# Reading a Methionine-Rich Patch on Cas2

## The target surface

Let's begin with a methionine. It sits on a loop just past the end of a helix, with two more methionines side by side on that helix and arginines around them. That mix of greasy, flexible side chains and positive charge is the surface we'll be looking at.

The target is Cas2, a bacterial CRISPR-associated endoribonuclease that works with Cas1 when new spacers are added to a CRISPR array.

Target sequence: MKKEGTRFMRILVFFDLPTETAENRHNAAKFRNNLIKDGYYMLQYSVYCRICRGMDSSEKHIRRLMMRTPMEGNIRVLEITEKQYERMKIILGKKQLAEQIDSRQLVFF

The loop methionine is M71. The helix pair is M66 and M67, flanked by R63 and R68, and T69 and P70 lead into the loop, with E72 and G73 just beyond.

The binder was a nanobody, numbered here straight along its chain.

Starting binder: QVQLQESGGGLVQPGGSLRLSCTASESNPSIWLVGWYRQISGKERELVARILPRYGDTDYSDSVKGRFTITRDNTKNTVYLQMNSLKRGDTAVYYCNAQEATSTSSKSIWGQGTQVTVSS

Predicted starting complex, target first:
Amino acid sequence: MKKEGTRFMRILVFFDLPTETAENRHNAAKFRNNLIKDGYYMLQYSVYCRICRGMDSSEKHIRRLMMRTPMEGNIRVLEITEKQYERMKIILGKKQLAEQIDSRQLVFF
Amino acid sequence: QVQLQESGGGLVQPGGSLRLSCTASESNPSIWLVGWYRQISGKERELVARILPRYGDTDYSDSVKGRFTITRDNTKNTVYLQMNSLKRGDTAVYYCNAQEATSTSSKSIWGQGTQVTVSS
């Protein structure tokens, strides 16, 4: 098995969920909390990202996300390779610590 | 446009079983989530069970876990809800819902509903 050849994937989740009612706000908070619980970090407001080792891991997490969507709003999911993610330009601000793949994680898998 | 037809409802005694079917009018690969909801008279629709048709992953509300089973037969464009150990509180109109997502839009497609009545 080629450890260095295992492709890291990033799942990007973009959402705009209604907040006009108490039920809307509850559903939006639940969705955000479920993302954090499942290992996503907030890249910026309403944009979350997860680092996944391999296609099987990213597909599993996307399926879990799909099972937990509310009935109203807009949610977009984009799966990209780590190489594609690295092409993202930071026009303003700086890279967060959570965006970095920990080298110790590579040894454990 | 895909339409959903529910069937299998009826009258059953407490402890009995029913199997509901939800059949799509045509194959649609953009349908990624199918679920059963129910509406108890005077209440809002509530989730019963969901399935990802492509993968087979399922989820259930706490009130039906262990009694109801959602399955699919993709060759027939059909999702089933096997309801065992039925209780009077399960009396409701049961609706099938499908979520369709494309590169341009998403939509929620509802069936017309099938009545399930659990009574002596």
């Amino acid at each position: 098995m080629k450890k260095e050849g295992t492709r890291f994937m990033r799942i990007l989740v973009f959402f705009d969920l209604p907040t006009e009612t108490a039920e809307n706000r509850h559903n939006a908070a639940k969705f955000r909390n479920n993302l954090i619980k499942d290992g996503y970090y907030m890249l910026q407001y309403s944009v979350y990202c997860r680092i996944c080792r391999g296609m099987d891991s990213s597909e599993k997490h996307i399926r879990r996300l799909m099972m937990r969507t509310p009935m109203e709003g807009n949610i977009r999911v984009l799966e990209i390779t780590e190489k594609q993610y690295e092409r993202m330009k930071i026009i303003l601000g700086k890279k967060q610590l959570a965006e970095q793949i920990d080298s110790r994680q590579l040894v454990f898998f | 446009q895909v339409q959903l037809q529910e069937s299998g409802g009826g009258l059953v005694q407490p402890g009995g079983s029913l199997r509901l079917s939800c059949t799509a009018s045509e194959s649609n690969p953009s349908i990624w989530l199918v679920g059963w909801y129910r509406q108890i008279s005077g209440k809002e629709r509530e989730l019963v069970a969901r399935i990802l048709p492509r993968y087979g992953d399922t989820d259930y509300s706490d009130s039906v876990k262990g009694r109801f089973t959602i399955t699919r037969d993709n060759t027939k464009n059909t999702v089933y809800l096997q309801m065992n150990s039925l209780k009077r509180g399960d009396t409701a109109v049961y609706y099938c819902n499908a979520q369709e997502a494309t590169s341009t839009s998403s939509k929620s497609i509802w069936g017309q509903g099938t009545q399930v009545t659990v009574s002596s």

Every structure and outcome I'll describe came from computer models, and none has been tested at the bench. Whether any of these designs really binds is unknown. The starting complex also had no pose firm enough to read contacts from, so the early explanations will be thin. Each round was compared with the parent, the best design up to that point.

## CDR1 and CDR2, the first two loops

The first round joined two swaps, L33H in CDR1 + L52R in CDR2. The binder with both was predicted to underperform the parent, so the parent stayed. Two greasy side chains had become polar, one of them fully charged. With no trustworthy pose before or after, contacts can't explain the loss or divide it between the swaps.

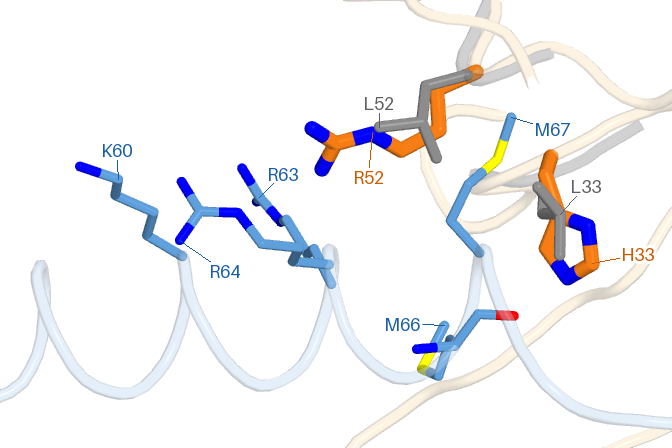
L33H and L52R, with the old side chains in gray, the new ones in orange and target residues K60, R63, R64, M66 and M67 in blue; the old binder is laid onto the new pose. Each close-up shows one of several predicted models, with close polar atoms joined by dashes; a bond that most other predictions lack is treated as absent in the text.

Next came V34S, also in CDR1. The predicted affinity flag read down, and the parent was kept. Serine is smaller and more polar than valine, so lost greasy bulk may have mattered. Neither version had a dependable pose, so I can't say whether residue 34 met the target at all.

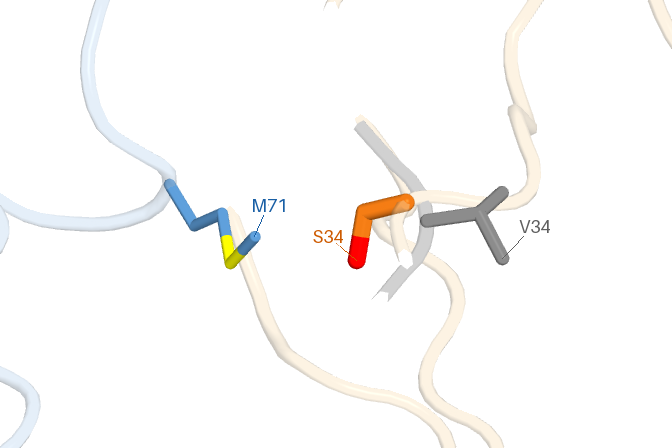
V34S near target residue M71, with the old binder laid onto the new pose.

Then L52F, a single swap in CDR2. Introduced into the parent, it produced a predicted loss in binding, and it was dropped. Phenylalanine is still hydrophobic, so greasiness alone didn't rescue the position. Its larger, flat ring may have fitted less well, but again no reliable contacts were available to test that.

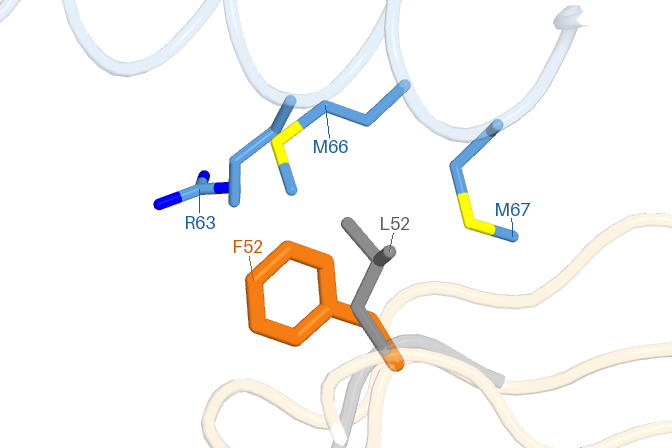
L52F beside target residues R63, M66 and M67.

## CDR3, then back to the first two loops

We moved to CDR3 with S103A + S108D. This pair was expected to bind less well than the parent, which carried on unchanged. One swap removed a hydroxyl and the other added a negative charge. The models gave no settled contacts for either residue, so the blame can't be assigned.

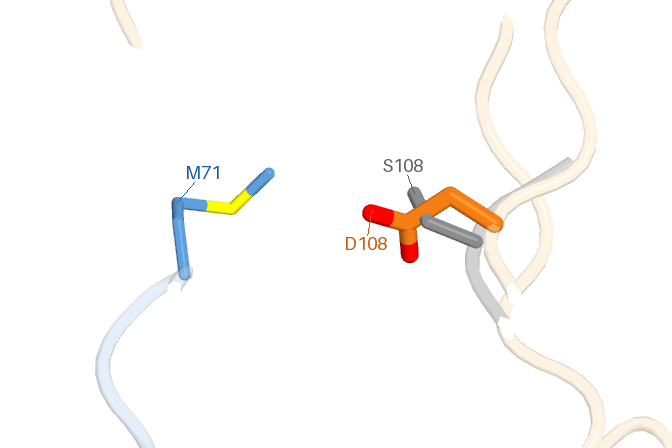
S108D, from the round that paired it with S103A, drawn with target residue M71.

The next round was W32N in CDR1 + R50F in CDR2. Predicted affinity flag: down, and neither swap went forward. Together they took away a large aromatic at 32 and a positive charge at 50. Either loss could have hurt, but without a firm pose that remains a guess.

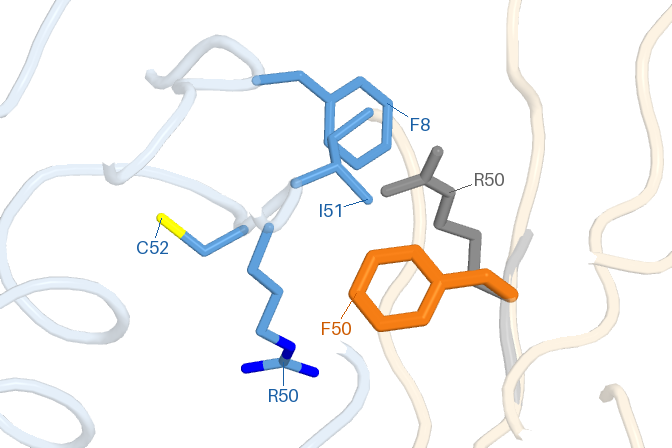
R50F, from the round that paired it with W32N, drawn with target residues F8, R50, I51 and C52, the old binder laid onto the new pose.

L33W put a bulky aromatic into CDR1. It produced a predicted loss in binding when introduced into the parent, and L33 stayed. Tryptophan is hydrophobic like leucine but much larger, so size is a possible culprit. The contacts were too uncertain to settle it.

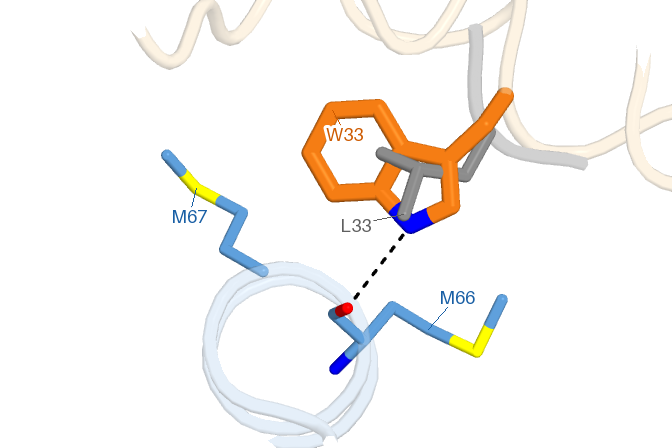
L33W beside target residues M66 and M67.

## CDR3 at the loop methionine

S108N was a single swap in CDR3, from a small polar side chain to a longer one that is polar but uncharged. The binder with S108N was predicted to outbind the parent, so it became the new parent. N108 now made a light contact with the target's M71. The amide's extra reach may have helped, though so slight a touch doesn't fully account for the gain.

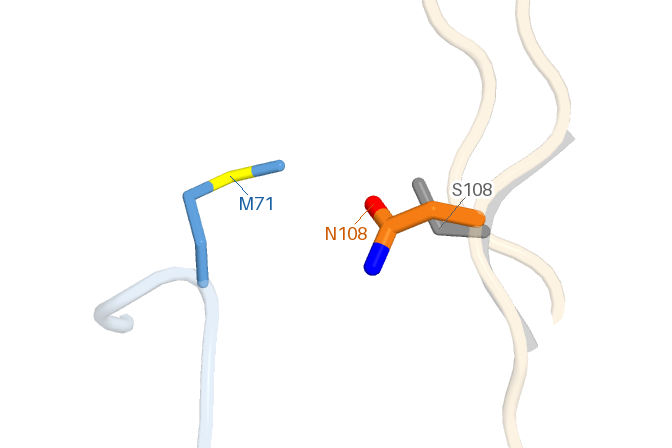
S108N at target residue M71.

## The CDR1 face against the helix end

With N108 in place, the parent's contacts could be read. The next round was W32L in CDR1 + Y55E in CDR2. The predicted affinity flag went down, and by a wide margin, so the parent held. In the parent, W32 had rested against the target's M66 and T69, and Y55 against R63. With both swaps in, neither residue had a contact we could rely on. Two aromatics were lost at once, which fits a weaker interface, but the round can't say which one mattered more.

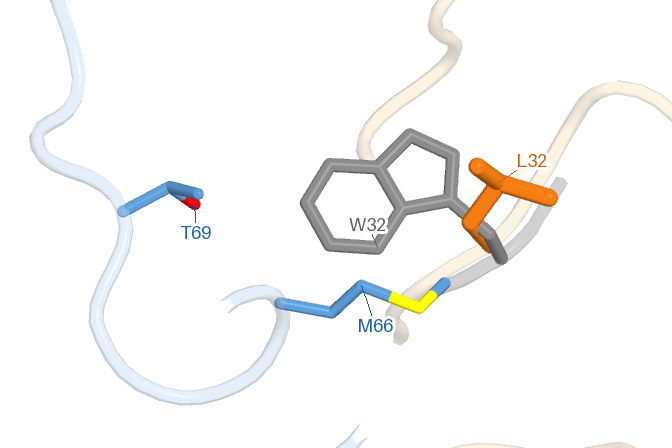
W32L, from the round that paired it with Y55E, beside target residues M66 and T69, with the variant laid onto the earlier design's pose.

Back to position 33, this time with L33R. Introduced into the parent, it produced a large predicted gain in binding and was carried forward. L33 had only brushed M66, M67 and T69. R33's side chain hydrogen-bonded to the backbone of all three, formed a further hydrogen bond to T69, and lay against M67. Elsewhere, N97 gained contact with M71, and N108's side chain now hydrogen-bonded to M71's backbone. A long, charged side chain rich in hydrogen-bonding groups seems well suited to the exposed polar backbone here.

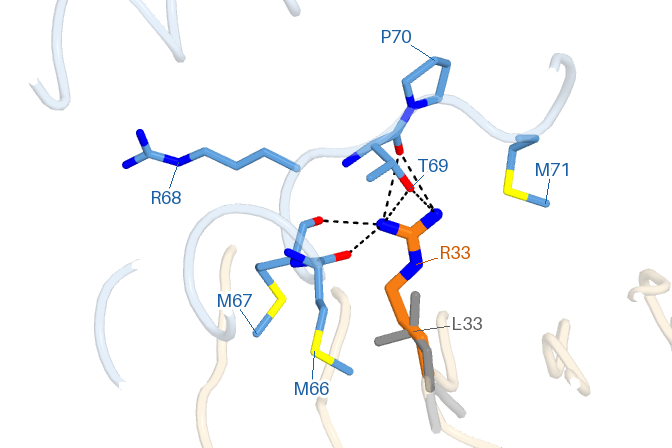
L33R among target residues M66, M67, R68, T69, P70 and M71.

## CDR2 over the helix

L52M + Y55E was next, both in CDR2. The binder with this pair was predicted to underperform the parent and was set aside. L52 had touched R63, M66 and M67, while M52 kept only the two methionines. E55 still touched R63, as Y55 had, but no salt bridge appeared despite the opposite charges. The smaller footprint at 52 may have contributed, though the two swaps can't be separated.

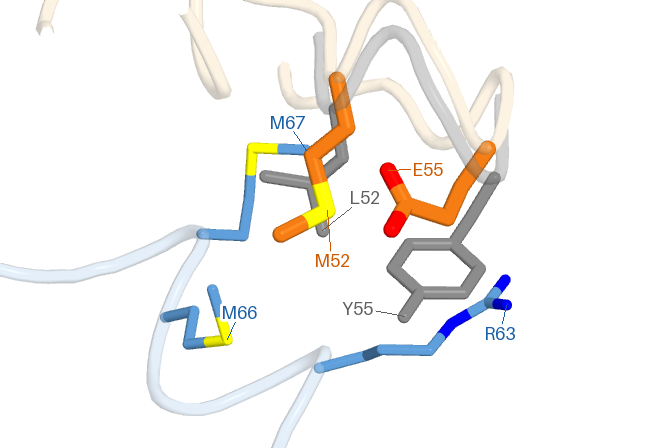
L52M and Y55E beside target residues R63, M66 and M67.

## CDR3 again

Q99R exchanged a neutral polar residue in CDR3 for a positive one. Predicted affinity flag: down, so Q99 stayed. Q99 had sat firmly against M71, whereas R99 only grazed it, and N97 lost its own contact with M71. Methionine offers an arginine no opposite charge, so the added charge may have gone unrewarded.

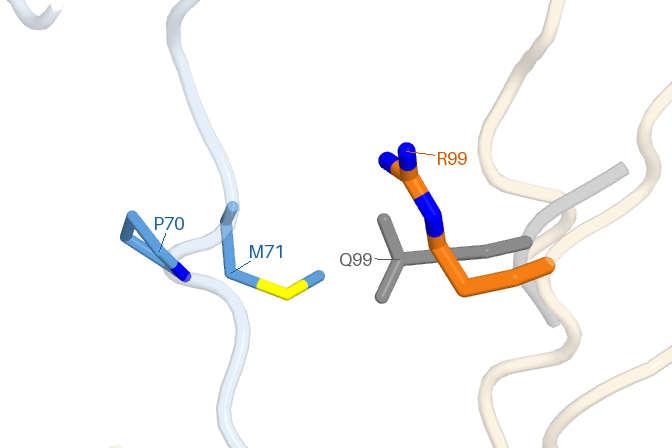
Q99R beside target residues P70 and M71.

## The edge of CDR2, and CDR1 once more

D59E, in CDR2, kept the negative charge and lengthened the side chain. Introduced into the parent, it produced no net predicted change in binding, and D59 was retained. E59 kept D59's contact with M67 and added a salt bridge with the target's R68. On paper that looks like an improvement, and the contacts don't explain why it brought no gain.

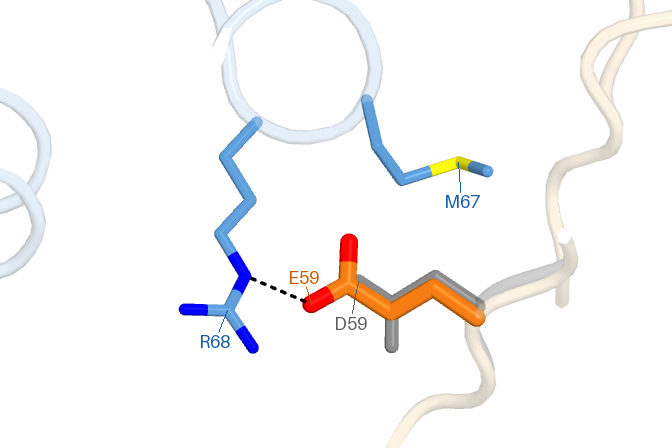
D59E beside target residues M67 and R68.

R33V took the arginine back to a small hydrophobic residue. The binder with R33V was predicted to fall far below the parent, so the arginine stayed. Every hydrogen bond from position 33 disappeared, leaving a faint touch on M66. N97 and N108 lost their contacts with M71 too. Valine's side chain can't hydrogen-bond, which fits the drop.

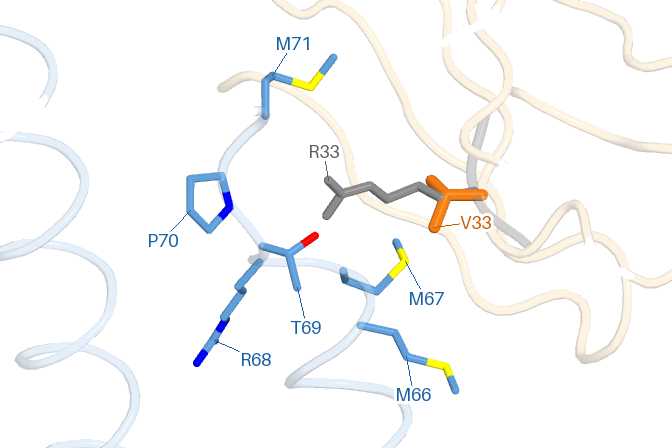
R33V among target residues M66, M67, R68, T69, P70 and M71.

L52I + Y55W returned us to the middle of CDR2. The predicted affinity flag was down, and the parent was kept. I52 held on to M67 but lost R63 and M66. W55 kept R63 and added M66, and N108 gained side-chain contact with M71. Those additions evidently didn't make up the deficit. The change in leucine's shape may be part of it, but the pair leaves that open.

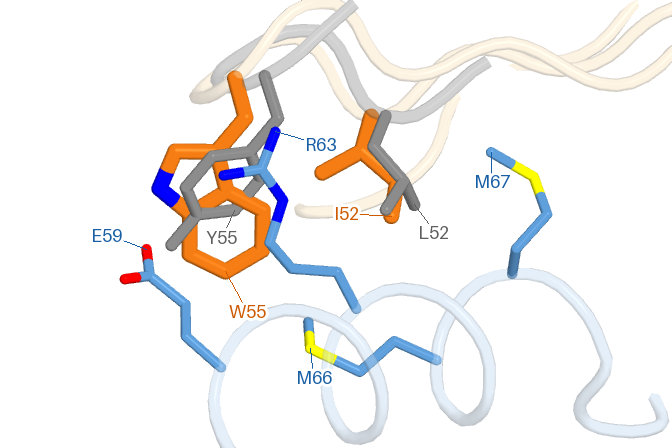
L52I and Y55W beside target residues E59, R63, M66 and M67.

R33Q asked a sharper question: would a polar but uncharged side chain do? Introduced into the parent, it produced a large predicted loss in binding, so R33 remained. The firm contacts at 33 gave way to a pose too uncertain to read. Glutamine can hydrogen-bond, but it is shorter than arginine and carries no charge, so polarity alone seems not to be enough.

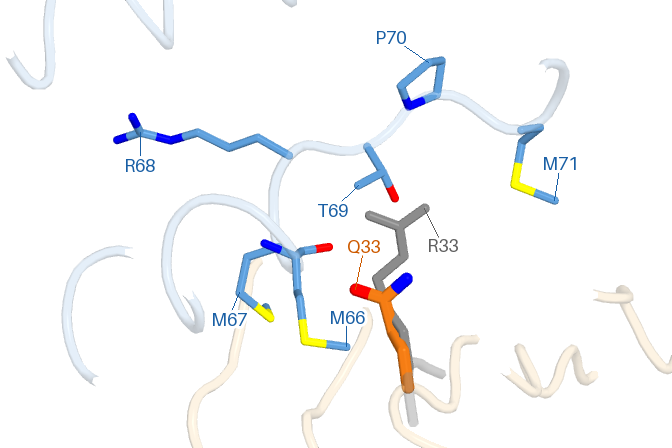
R33Q among target residues M66, M67, R68, T69, P70 and M71.

D59I replaced the acid at the edge of CDR2 with a greasy side chain. The binder with D59I was predicted to match the parent, and D59 was kept. I59 still lay against M67, and neighboring D57 picked up contact with M67 as well. That shared contact may be why the position tolerated such different chemistry.

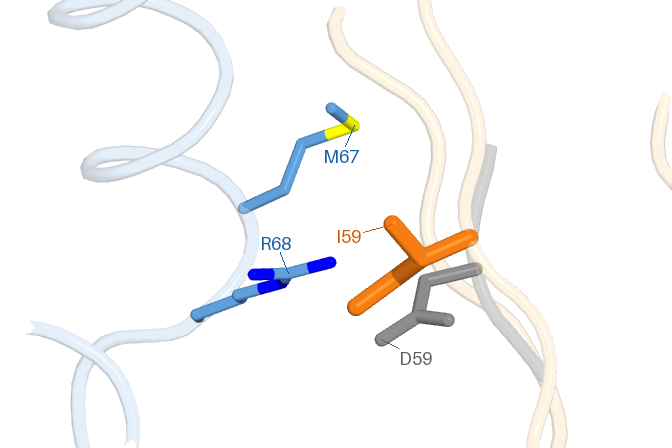
D59I beside target residues M67 and R68.

## CDR1 and CDR3 together, then CDR1 and CDR2

W32Y in CDR1 + T102L in CDR3 made up the next round. The predicted affinity flag was up, and both swaps were carried forward. Y32 kept W32's contact with M66 and added a hydrogen bond to T69. Residue 102 had no steady target contact before or after. Y55 gained M66, N108 gained side-chain contact with M71, and the binder's E44 was no longer close to the target's like-charged E23, though N97 lost M71. Tyrosine's hydroxyl offers a plausible reason, but T102L was never tried alone.

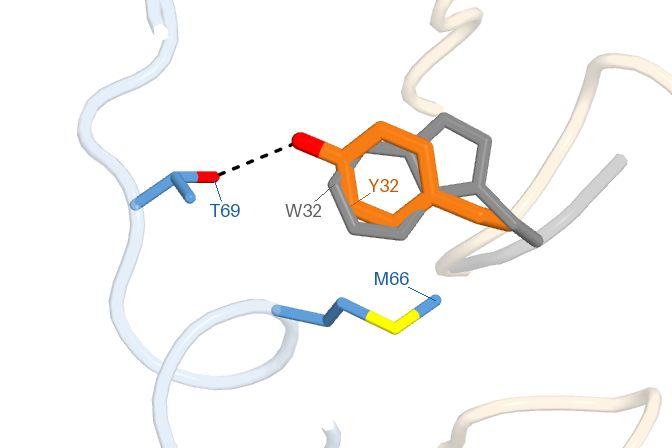
W32Y, from the round that paired it with T102L, beside target residues M66 and T69.

Then came Y32F + Y55R. Introduced into the parent, the pair produced a large predicted loss in binding and was rejected. F32 kept M66 but lost the hydrogen bond to T69. R55 still touched R63, now with like charges close together, and lost M66. L52, D57 and N108 each lost a contact, and E44 was again near E23. Charge repulsion at R63 is a likely contributor, but the missing hydroxyl could be another.

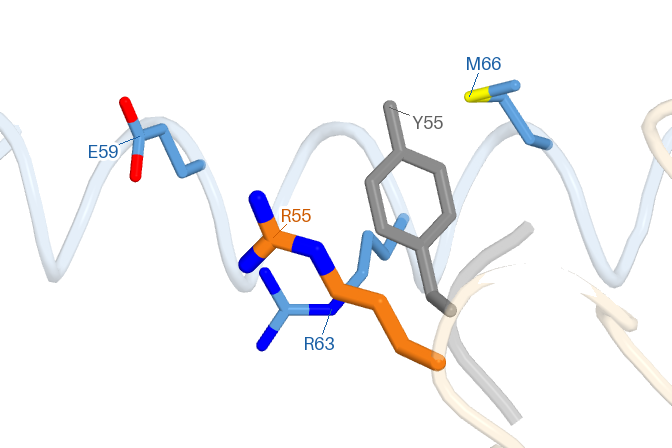
Y55R, from the round that paired it with Y32F, beside target residues E59, R63 and M66.

The best design overall was therefore the parent from before that last round, carrying W32Y, L33R, T102L and S108N. It was predicted to bind far better than the starting binder, with moderate confidence in its interface.

Final binder: QVQLQESGGGLVQPGGSLRLSCTASESNPSIYRVGWYRQISGKERELVARILPRYGDTDYSDSVKGRFTITRDNTKNTVYLQMNSLKRGDTAVYYCNAQEALSTSSKNIWGQGTQVTVSS

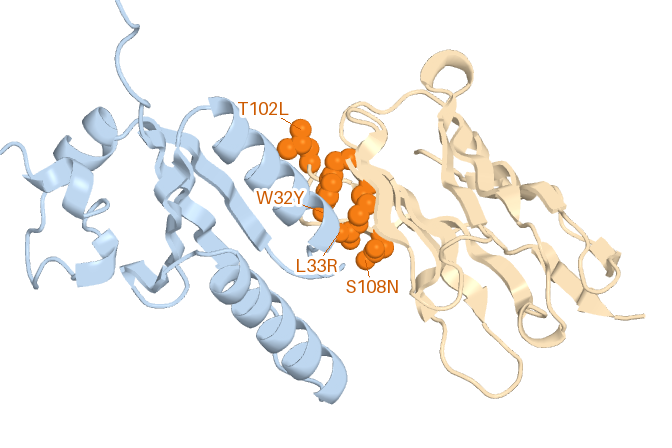
The whole final complex, with the target in pale blue, the binder in pale orange and the side chains that differ from the start shown as orange spheres.

## What this patch wants from a binder

The predictions favor arginine at 33 most clearly. Leucine, valine and glutamine all fared far worse there, which points to a long, charged side chain that can hydrogen-bond to the backbone of M66, M67 and T69.

At 32 they favor an aromatic, perhaps one with a hydroxyl to reach T69, though every swap there had a partner. At 52, keep leucine against R63, M66 and M67. Phenylalanine lost on its own, while arginine, methionine and isoleucine lost in company. Tyrosine at 55 suits R63 and M66, and glutamate, tryptophan and arginine all came with losses, always beside another swap. Near R63, avoid adding positive charge. D57 makes a salt bridge with it in the final model.

In CDR3, neutral polar side chains suit M71: Q99 and N108 both hydrogen-bond to its backbone and rest against it. Arginine at 99 was predicted to be worse, and aspartate at 108 lost alongside S103A. Position 59 is the forgiving one, where acid and isoleucine came out about even, so it's a poor place to look for large gains.